A methionine on a helical stretch of RNA polymerase subunit sigma-70 from Eubacteriales marked the binding site, with basic residues on one side and a histidine and a glutamate on the other. The binder was a helical miniprotein of 75 residues.

Target sequence: MDKGALLQLSEIKKEIADLEERIRKDERKMEEYSNLVVSDTVTGTREDGTFGPIKITGLDRKHYNRQKMLVCHKREMLKGLREKLLQKEIEVEEYIQTIQDSRLRQILRYRYVDGLPWQQVARRMKGKCTADSCRMEAQKIFKTGSE

Starting binder sequence: NESESELDEEFEEEIEELVRRGQSFLKKLAGDSPDSAEFRARSMKSFINSLADVFENEEDVKKFKKLVKKVLKKQ

Backbone model:
């Protein structure tokens, strides 16, 4: 059972959150672009020779589809990260179950499974530890002699 | 109502790069072992099918899938 799994779970969660935010930003940009294409016109000479608004559609379509493909690629990366997360969550729960100290199990779950800051871990422990003592106790599992 | 193909040479190059990056990402994520090969193949198939949905006409979808198969054979 690999205690390094606790740190790997935290890193995968951070990667997922970052990618989710990047996808949300890209999707908002594509939605705005789609709305602008409908209403986006320029003034110029039309095919019939008259002067007035001209709708720009053809070139924008290819650009839109290229951006859509980049977003789809990020979504597939996100799917892969989420499947890896599920695998790692199982590994972490199995590791935590090997720990006989119930108090330490709770601290590790709050910190590494639930992802809470140390102050929130201490609040969940209802005065059984301070943020510093919870952190120090959890960090003991990474001692050099136990690798 | 026939549309012009959206697959020009520049876009094809972008697709090739994207496929290579996806394959490299899956290898980094799951490793290269036989135990992960089915996961990588399934994920790559999902990736390809999702990207194919960008194209509206069936001929471009066929060209896209042919291009992807060519890229994956080179790897």
């Amino acid at each position: 059972m690999d205690k390094g799994a606790l740190l790997q779970l935290s890193e995968i969660k951070k990667e997922i959150a970052d990618l989710e935010e990047r996808i949300r930003k890209d999707e908002r940009k594509m939605e705005e672009y789609s709305n602008l294409v409908v209403s986006d016109t320029v003034t110029g000479t039309r095919e019939d020779g008259t002067f007035g608004p001209i709708k720009i559609t053809g070139l924008d379509r290819k650009h839109y589809n290229r951006q859509k493909m980049l977003v789809c690629h990020k979504r597939e990366m996100l799917k892969g990260l989420r499947e890896k997360l599920l695998q790692k969550e199982i590994e972490v729960e199995e590791y935590i179950q090997t720990i006989q100290d119930s108090r330490l199990r709770q601290i590790l779950r709050y910190r590494y499974v639930d992802g809470l800051p140390w102050q929130q871990v201490a609040r969940r422990m209802k005065g059984k530890c301070t943020a510093d003592s919870c952190r120090m106790e959890a960090q003991k599992i990474f001692k050099t002699g136990s690798e | 109502n026939e549309s012009e193909s959206e697959l020009d040479e520049e876009f094809e190059e972008e697709i090739e790069e994207l496929v290579r990056r996806g394959q490299s990402f899956l290898k980094k994520l799951a490793g290269d072992s036989p135990d992960s090969a089915e996961f990588r193949a399934r994920s790559m198939k999902s990736f390809i099918n999702s990207l194919a949905d960008v194209f509206e006409n069936e001929e471009d979808v066929k060209k896209f899938k042919k291009l992807v198969k060519k890229v994956l054979k080179k790897q």

All structures and outcomes were computed rather than measured, each effect coming from a comparison of predicted interfaces. The binder initially laid its first two helices against the site, surrounding target Met69 with nonpolar side chains and pairing acidic ones with target Arg61, Lys62 and Arg66. Each variant was made from the parent sequence, the best design up to that point, and compared with it.

## Variant 1

Phe39→Val + Leu51→Asn was strongly disfavored by the calculation, which found no reliable binding mode. In the binder's second helix, Phe39 had rested on target Glu83, and Leu51 on target Met69 and Cys72. Shortening one side chain and making the other polar probably weakened packing at two separate places.

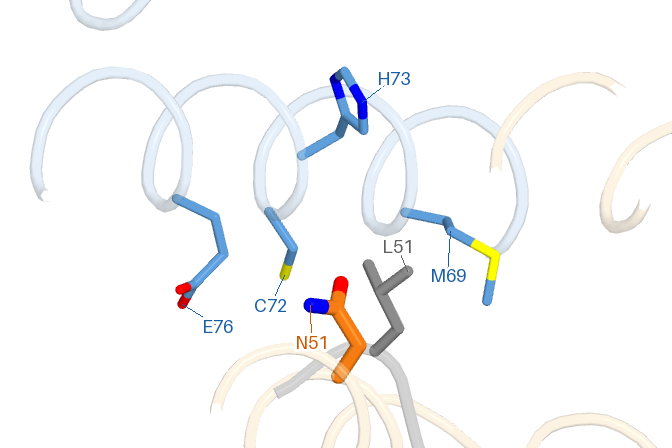
Leu51→Asn, overlaid on the parent pose near target Met69, Cys72, His73 and Glu76, with the old side chain gray, the new one orange and target residues blue. Here and below, any dashes link polar atoms that lie close in one sampled model; the text follows the consensus of the predictions, so the two can differ.

## Variant 2

Phe25→Trp + Ser46→Trp + Asp53→Thr came out far behind in the prediction. Binder Phe25 had lain against target Met77 and Leu81, Ser46 had hydrogen-bonded to target Glu76, and Asp53 had only grazed target Lys68. The bulky tryptophans may have crowded the interface, but the placement was too uncertain to tell.

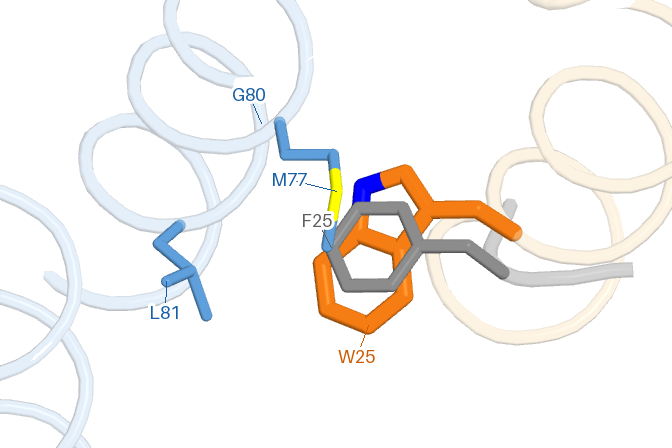
Phe25→Trp beside target Met77, Gly80 and Leu81.

## Variant 3

Glu6→Lys + Leu29→Val + Phe47→Leu was predicted to destabilize the complex and left its arrangement in doubt. The charge reversal affected a loop residue that had bonded to target Arg61 and Asn65. The smaller replacements plausibly reduced coverage of target Gly80, Leu81 and Lys84 by position 29, and of target His73 and Glu76 by position 47.

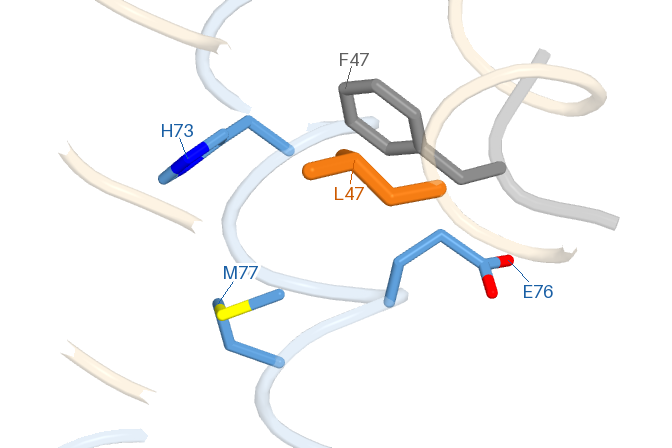
Phe47→Leu near target His73, Glu76 and Met77.

## Variant 4

Arg21→Glu + Lys62→Glu was favored by the calculation and became the parent sequence. In the binder's first helix, Arg21 had hardly reached target His73, whereas Glu21 lay against it and formed a hydrogen bond. Binder position 62, in the third helix, made no persistent contact in either form. Both mutations added negative charge, which may suit a site rich in basic residues, but their contributions were not separated.

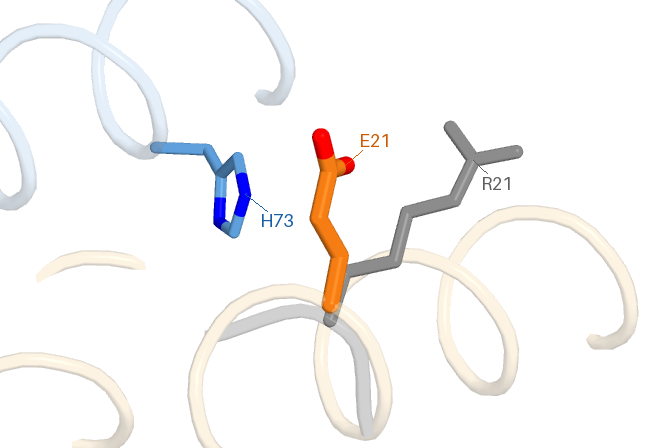
Arg21→Glu next to target His73.

## Variant 5

The calculation heavily disfavored Asp8→Trp + Ser46→Trp + Val54→Leu, and no dependable pose emerged. The mutations removed the carboxylate that paired with target Lys62 and the hydroxyl that bonded to target Glu76. They also enlarged binder position 54, which had nestled among target Asn65, Lys68 and Met69. Lost polar bonds and crowding were both possible causes.

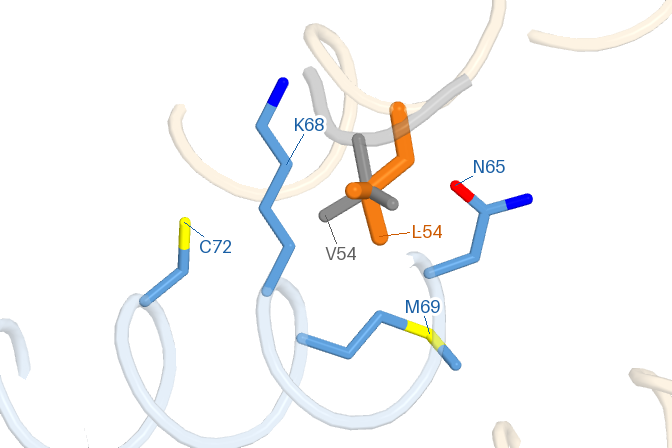
Val54→Leu among target Asn65, Lys68, Met69 and Cys72.

## Variant 6

Gly22→Asn + Asp53→Tyr + Val54→Phe fell far behind in the prediction and could not be placed with confidence. Binder Gly22 and Asp53 had made only marginal contact with target His73 and Lys68, respectively. Val54 was already closely packed, so a ring there may have lacked room.

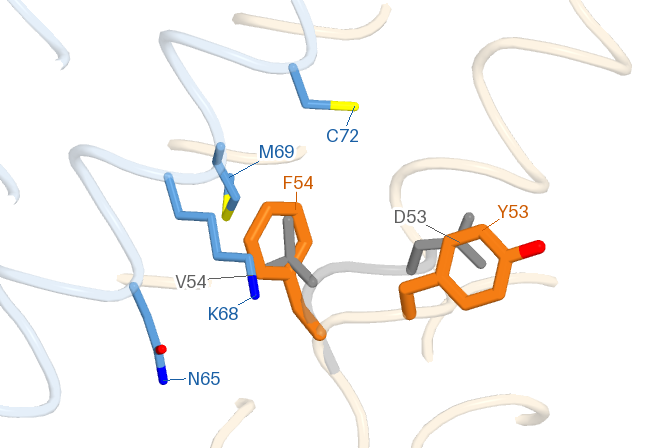
Val54→Phe and Asp53→Tyr near target Asn65, Lys68, Met69 and Cys72.

## Variant 7

Glu6→Pro + Glu14→Gln + Glu21→Leu was predicted to destabilize the complex greatly. These binder glutamates had supplied a hydrogen bond to target Asn65, a salt bridge to target Arg66 and a hydrogen bond to target His73, respectively. With the binding mode unresolved, no single loss could be blamed.

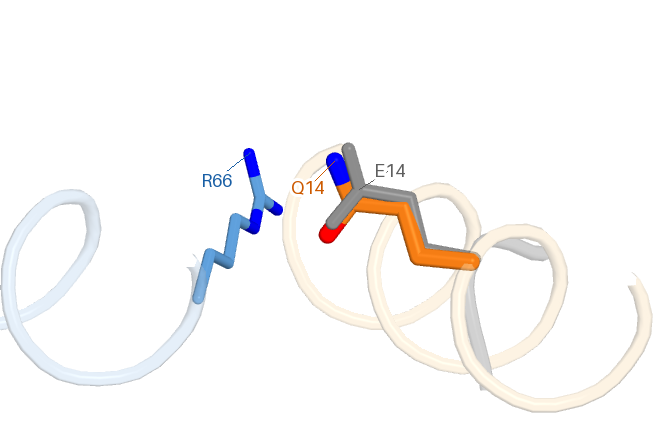
Glu14→Gln beside target Arg66.

## Variant 8

Leu29→Arg + Ser50→Lys + Phe55→Trp came out far behind in the prediction, without a trustworthy pose. Binder Leu29 had covered target Gly80 and Lys84, Ser50 had bonded to target Glu76, and Phe55 had touched target Met69. Arginine may have been repelled by target Lys84, and the other replacements may have been too large.

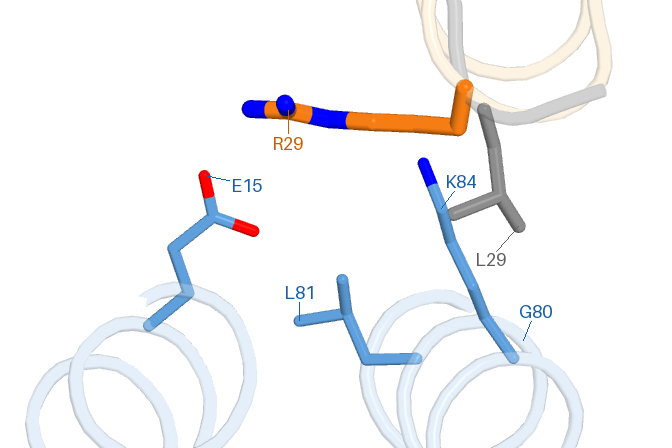
Leu29→Arg, overlaid on the parent pose near target Glu15, Gly80, Leu81 and Lys84.

## Variant 9

Glu56→Asp left the prediction essentially unchanged and was not kept. The shorter side chain in this binder loop still formed a salt bridge with target Arg61, suggesting that either acid could reach it.

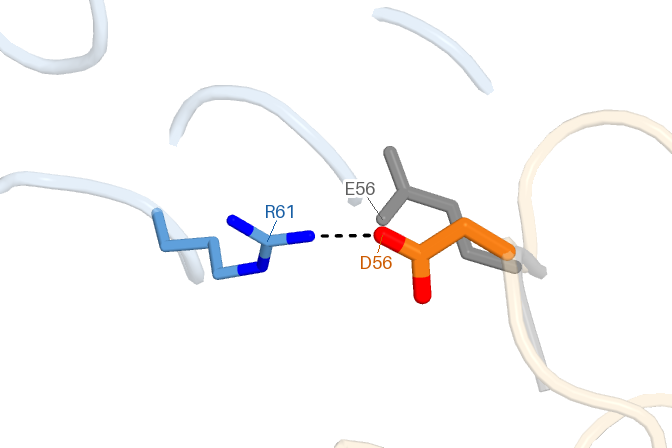
Glu56→Asp facing target Arg61.

## Variant 10

Asp8→Lys + Ser46→Thr was strongly disfavored by the calculation, and its placement was unreliable. Binder position 8 exchanged the acid that had paired with target Lys62 for a potentially repulsive base. Threonine retained a hydroxyl for target Glu76, but its branching may have suited the second helix less well.

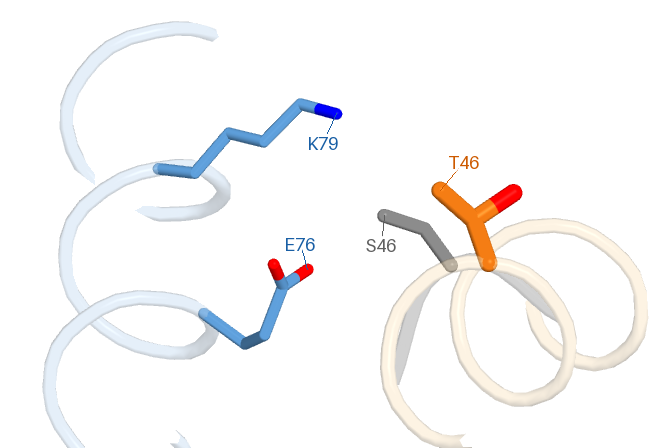
Ser46→Thr, overlaid on the parent pose near target Glu76 and Lys79.

## Variant 11

Glu21→Asn came out about level in the prediction, and the parent sequence stood. Like glutamate, the binder's asparagine touched and hydrogen-bonded to target His73. A negative charge therefore seemed unnecessary for this contact.

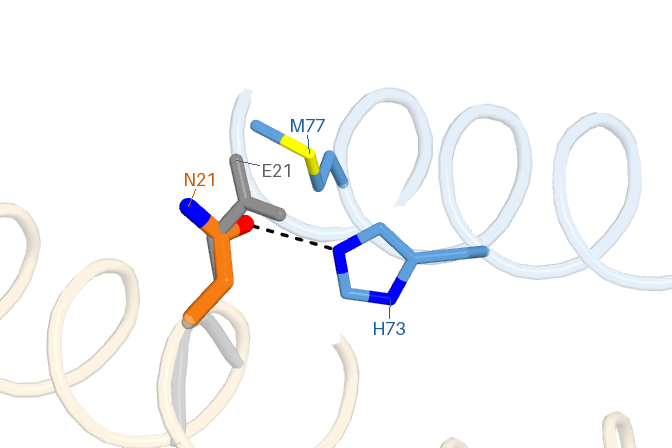
Glu21→Asn near target His73 and Met77.

## Variant 12

Glu10→Asp + Leu18→Thr + Ser50→Val was predicted to destabilize the complex. Binder Asp10 lost the salt bridge to target Arg66, and Thr18 kept contact with target His73 but not Leu70. Val50 lay against target Cys72 and Glu76 but lacked serine's hydrogen bond. Binder Glu21 and Phe55 also disengaged, so the new packing apparently did not repay the losses.

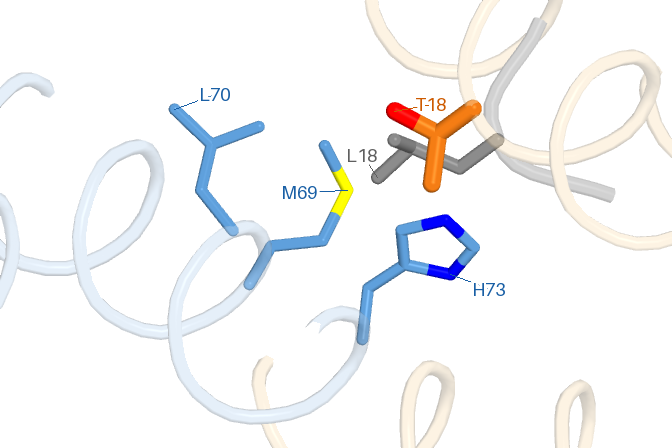
Leu18→Thr near target Met69, Leu70 and His73.

## Variant 13

On its own, Phe55→Asp was predicted to destabilize the complex severely, leaving no credible pose. The ring in this binder loop had packed against target Met69. A small, charged side chain was presumably a poor partner for the nonpolar methionine.

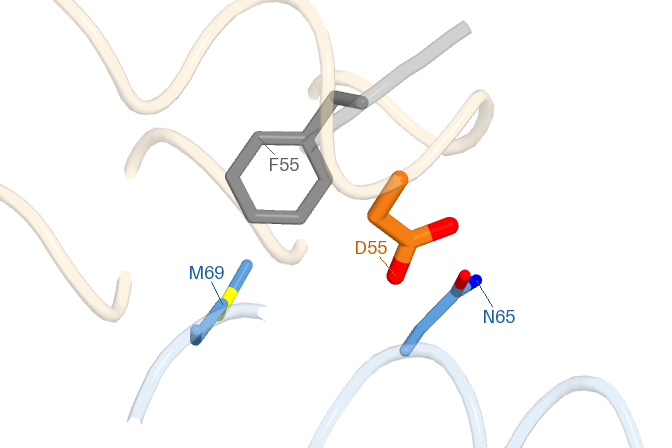
Phe55→Asp beside target Asn65 and Met69.

## Variant 14

The calculation strongly disfavored Phe11→Asn. In the binder's first helix, Phe11 had covered target Arg66 and Met69, whereas Asn11 merely brushed target Lys62. The binder shifted, losing the contacts of Glu10 with target Arg66 and of Glu21 with target His73. The ring thus appeared to help position the whole helix.

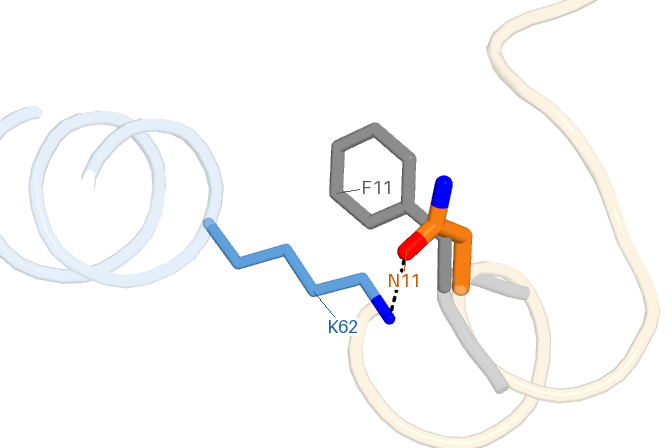
Phe11→Asn near target Lys62, with the old binder overlaid on the new pose.

## Variant 15

Glu14→Leu came out ahead in the prediction and was carried into the parent sequence. Binder position 14 traded its salt bridge with target Arg66 for packing against that residue and target Leu70, while binder Phe11 gained contact with target Asn65. Binder Glu10 also lost its salt bridge, and Ser50 its hydrogen bond. Covering the leucine and the arginine's hydrocarbon stem seemed to be worth more than these polar bonds.

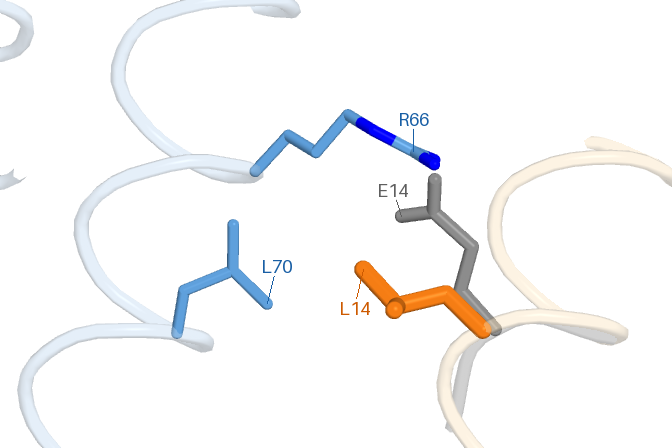
Glu14→Leu beside target Arg66 and Leu70.

## Variant 16

Glu2→Asp + Val54→Glu was heavily disfavored by the calculation. Binder position 2 had no lasting contact before or after. Glu54 formed a salt bridge with target Lys68 but gave up valine's packing on target Asn65 and Met69, and binder Ile15 and Leu18 lost contact with target Met69 and Leu70, respectively. The ion pair probably could not compensate for the eroded nonpolar cluster.

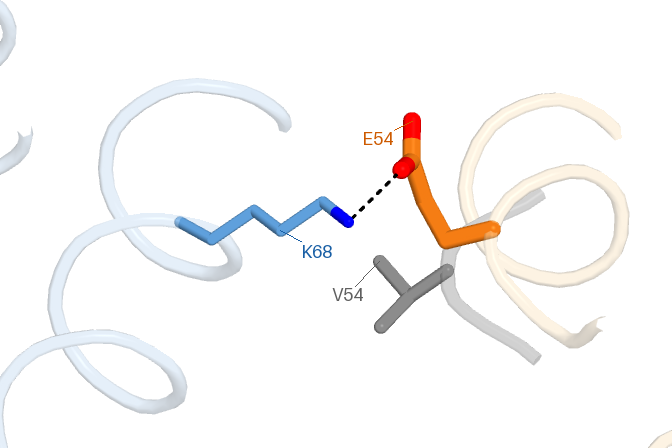
Val54→Glu next to target Lys68, with the old binder overlaid on the new pose.

## Variant 17

Gly22→His + Ser43→Phe + Leu51→Met was predicted to stabilize the complex and became the parent sequence. Where glycine had scarcely made contact, binder His22 hydrogen-bonded to target His73, as Glu21 no longer did, and packed against target His73, Glu76 and Met77. Phe43 brought an idle position in the second helix onto target Lys79, Gly80 and Glu83, joined by binder Phe39. Met51 kept target Met69 but lost His73. Filling vacant space plausibly explained the gain, although no mutation was tested alone.

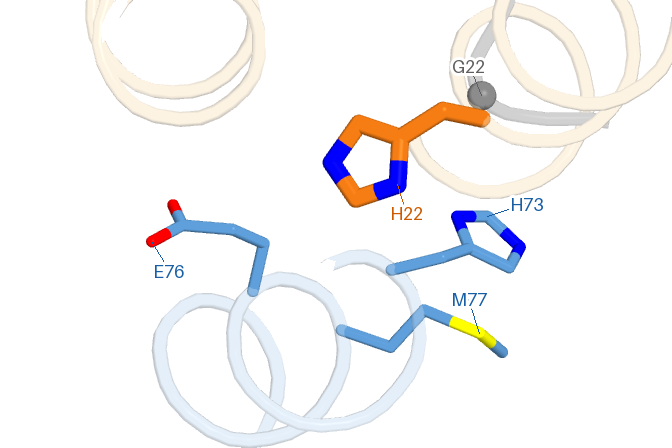
Gly22→His among target His73, Glu76 and Met77.

## Final design and target preferences

Variant 17 was the best design overall and came out far ahead of the starting sequence, with a confidently predicted interface. It carried Glu14→Leu + Arg21→Glu + Gly22→His + Ser43→Phe + Leu51→Met + Lys62→Glu.

Final binder sequence: NESESELDEEFEELIEELVREHQSFLKKLAGDSPDSAEFRARFMKSFINSMADVFENEEDVEKFKKLVKKVLKKQ

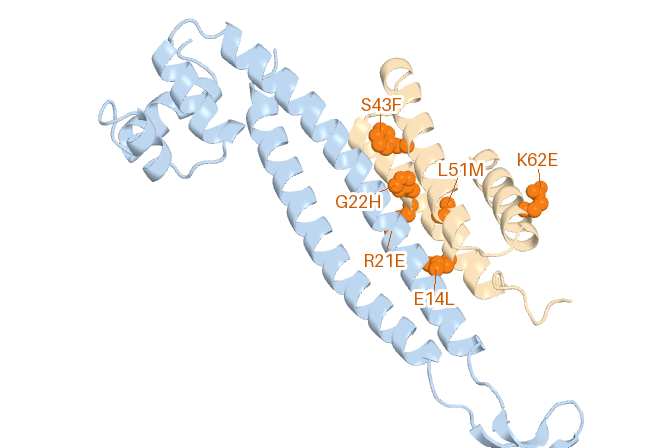
The final complex, with the target pale blue, the binder pale orange and side chains that differ from the start as orange spheres.

The predictions favored a nonpolar enclosure around target Met69, formed by binder Phe11, Ile15, Leu18, Met51, Val54 and Phe55. The evidence was firmest for the rings at positions 11 and 55, and for leucine over glutamate at position 14. Further along, the best model used binder His22 and Phe47 against target His73 and Glu76, and Phe25, Leu29, Phe39 and Phe43 over target Met77 to Lys84, where Gly80 leaves room for large side chains.

Polar contacts came from binder Asp8, paired with target Lys62, and from the small hydroxyl side chains of Ser46 and Ser50, bonded to target Glu76. Conservative exchanges were tolerated at binder positions 21 and 56. The predictions argued against polar or charged side chains in the cluster around target Met69, even where a salt bridge could form. Less certainly, since these mutations came in combinations, they disfavored extra bulk at binder positions 46 and 54 and positive charge facing the target's basic residues.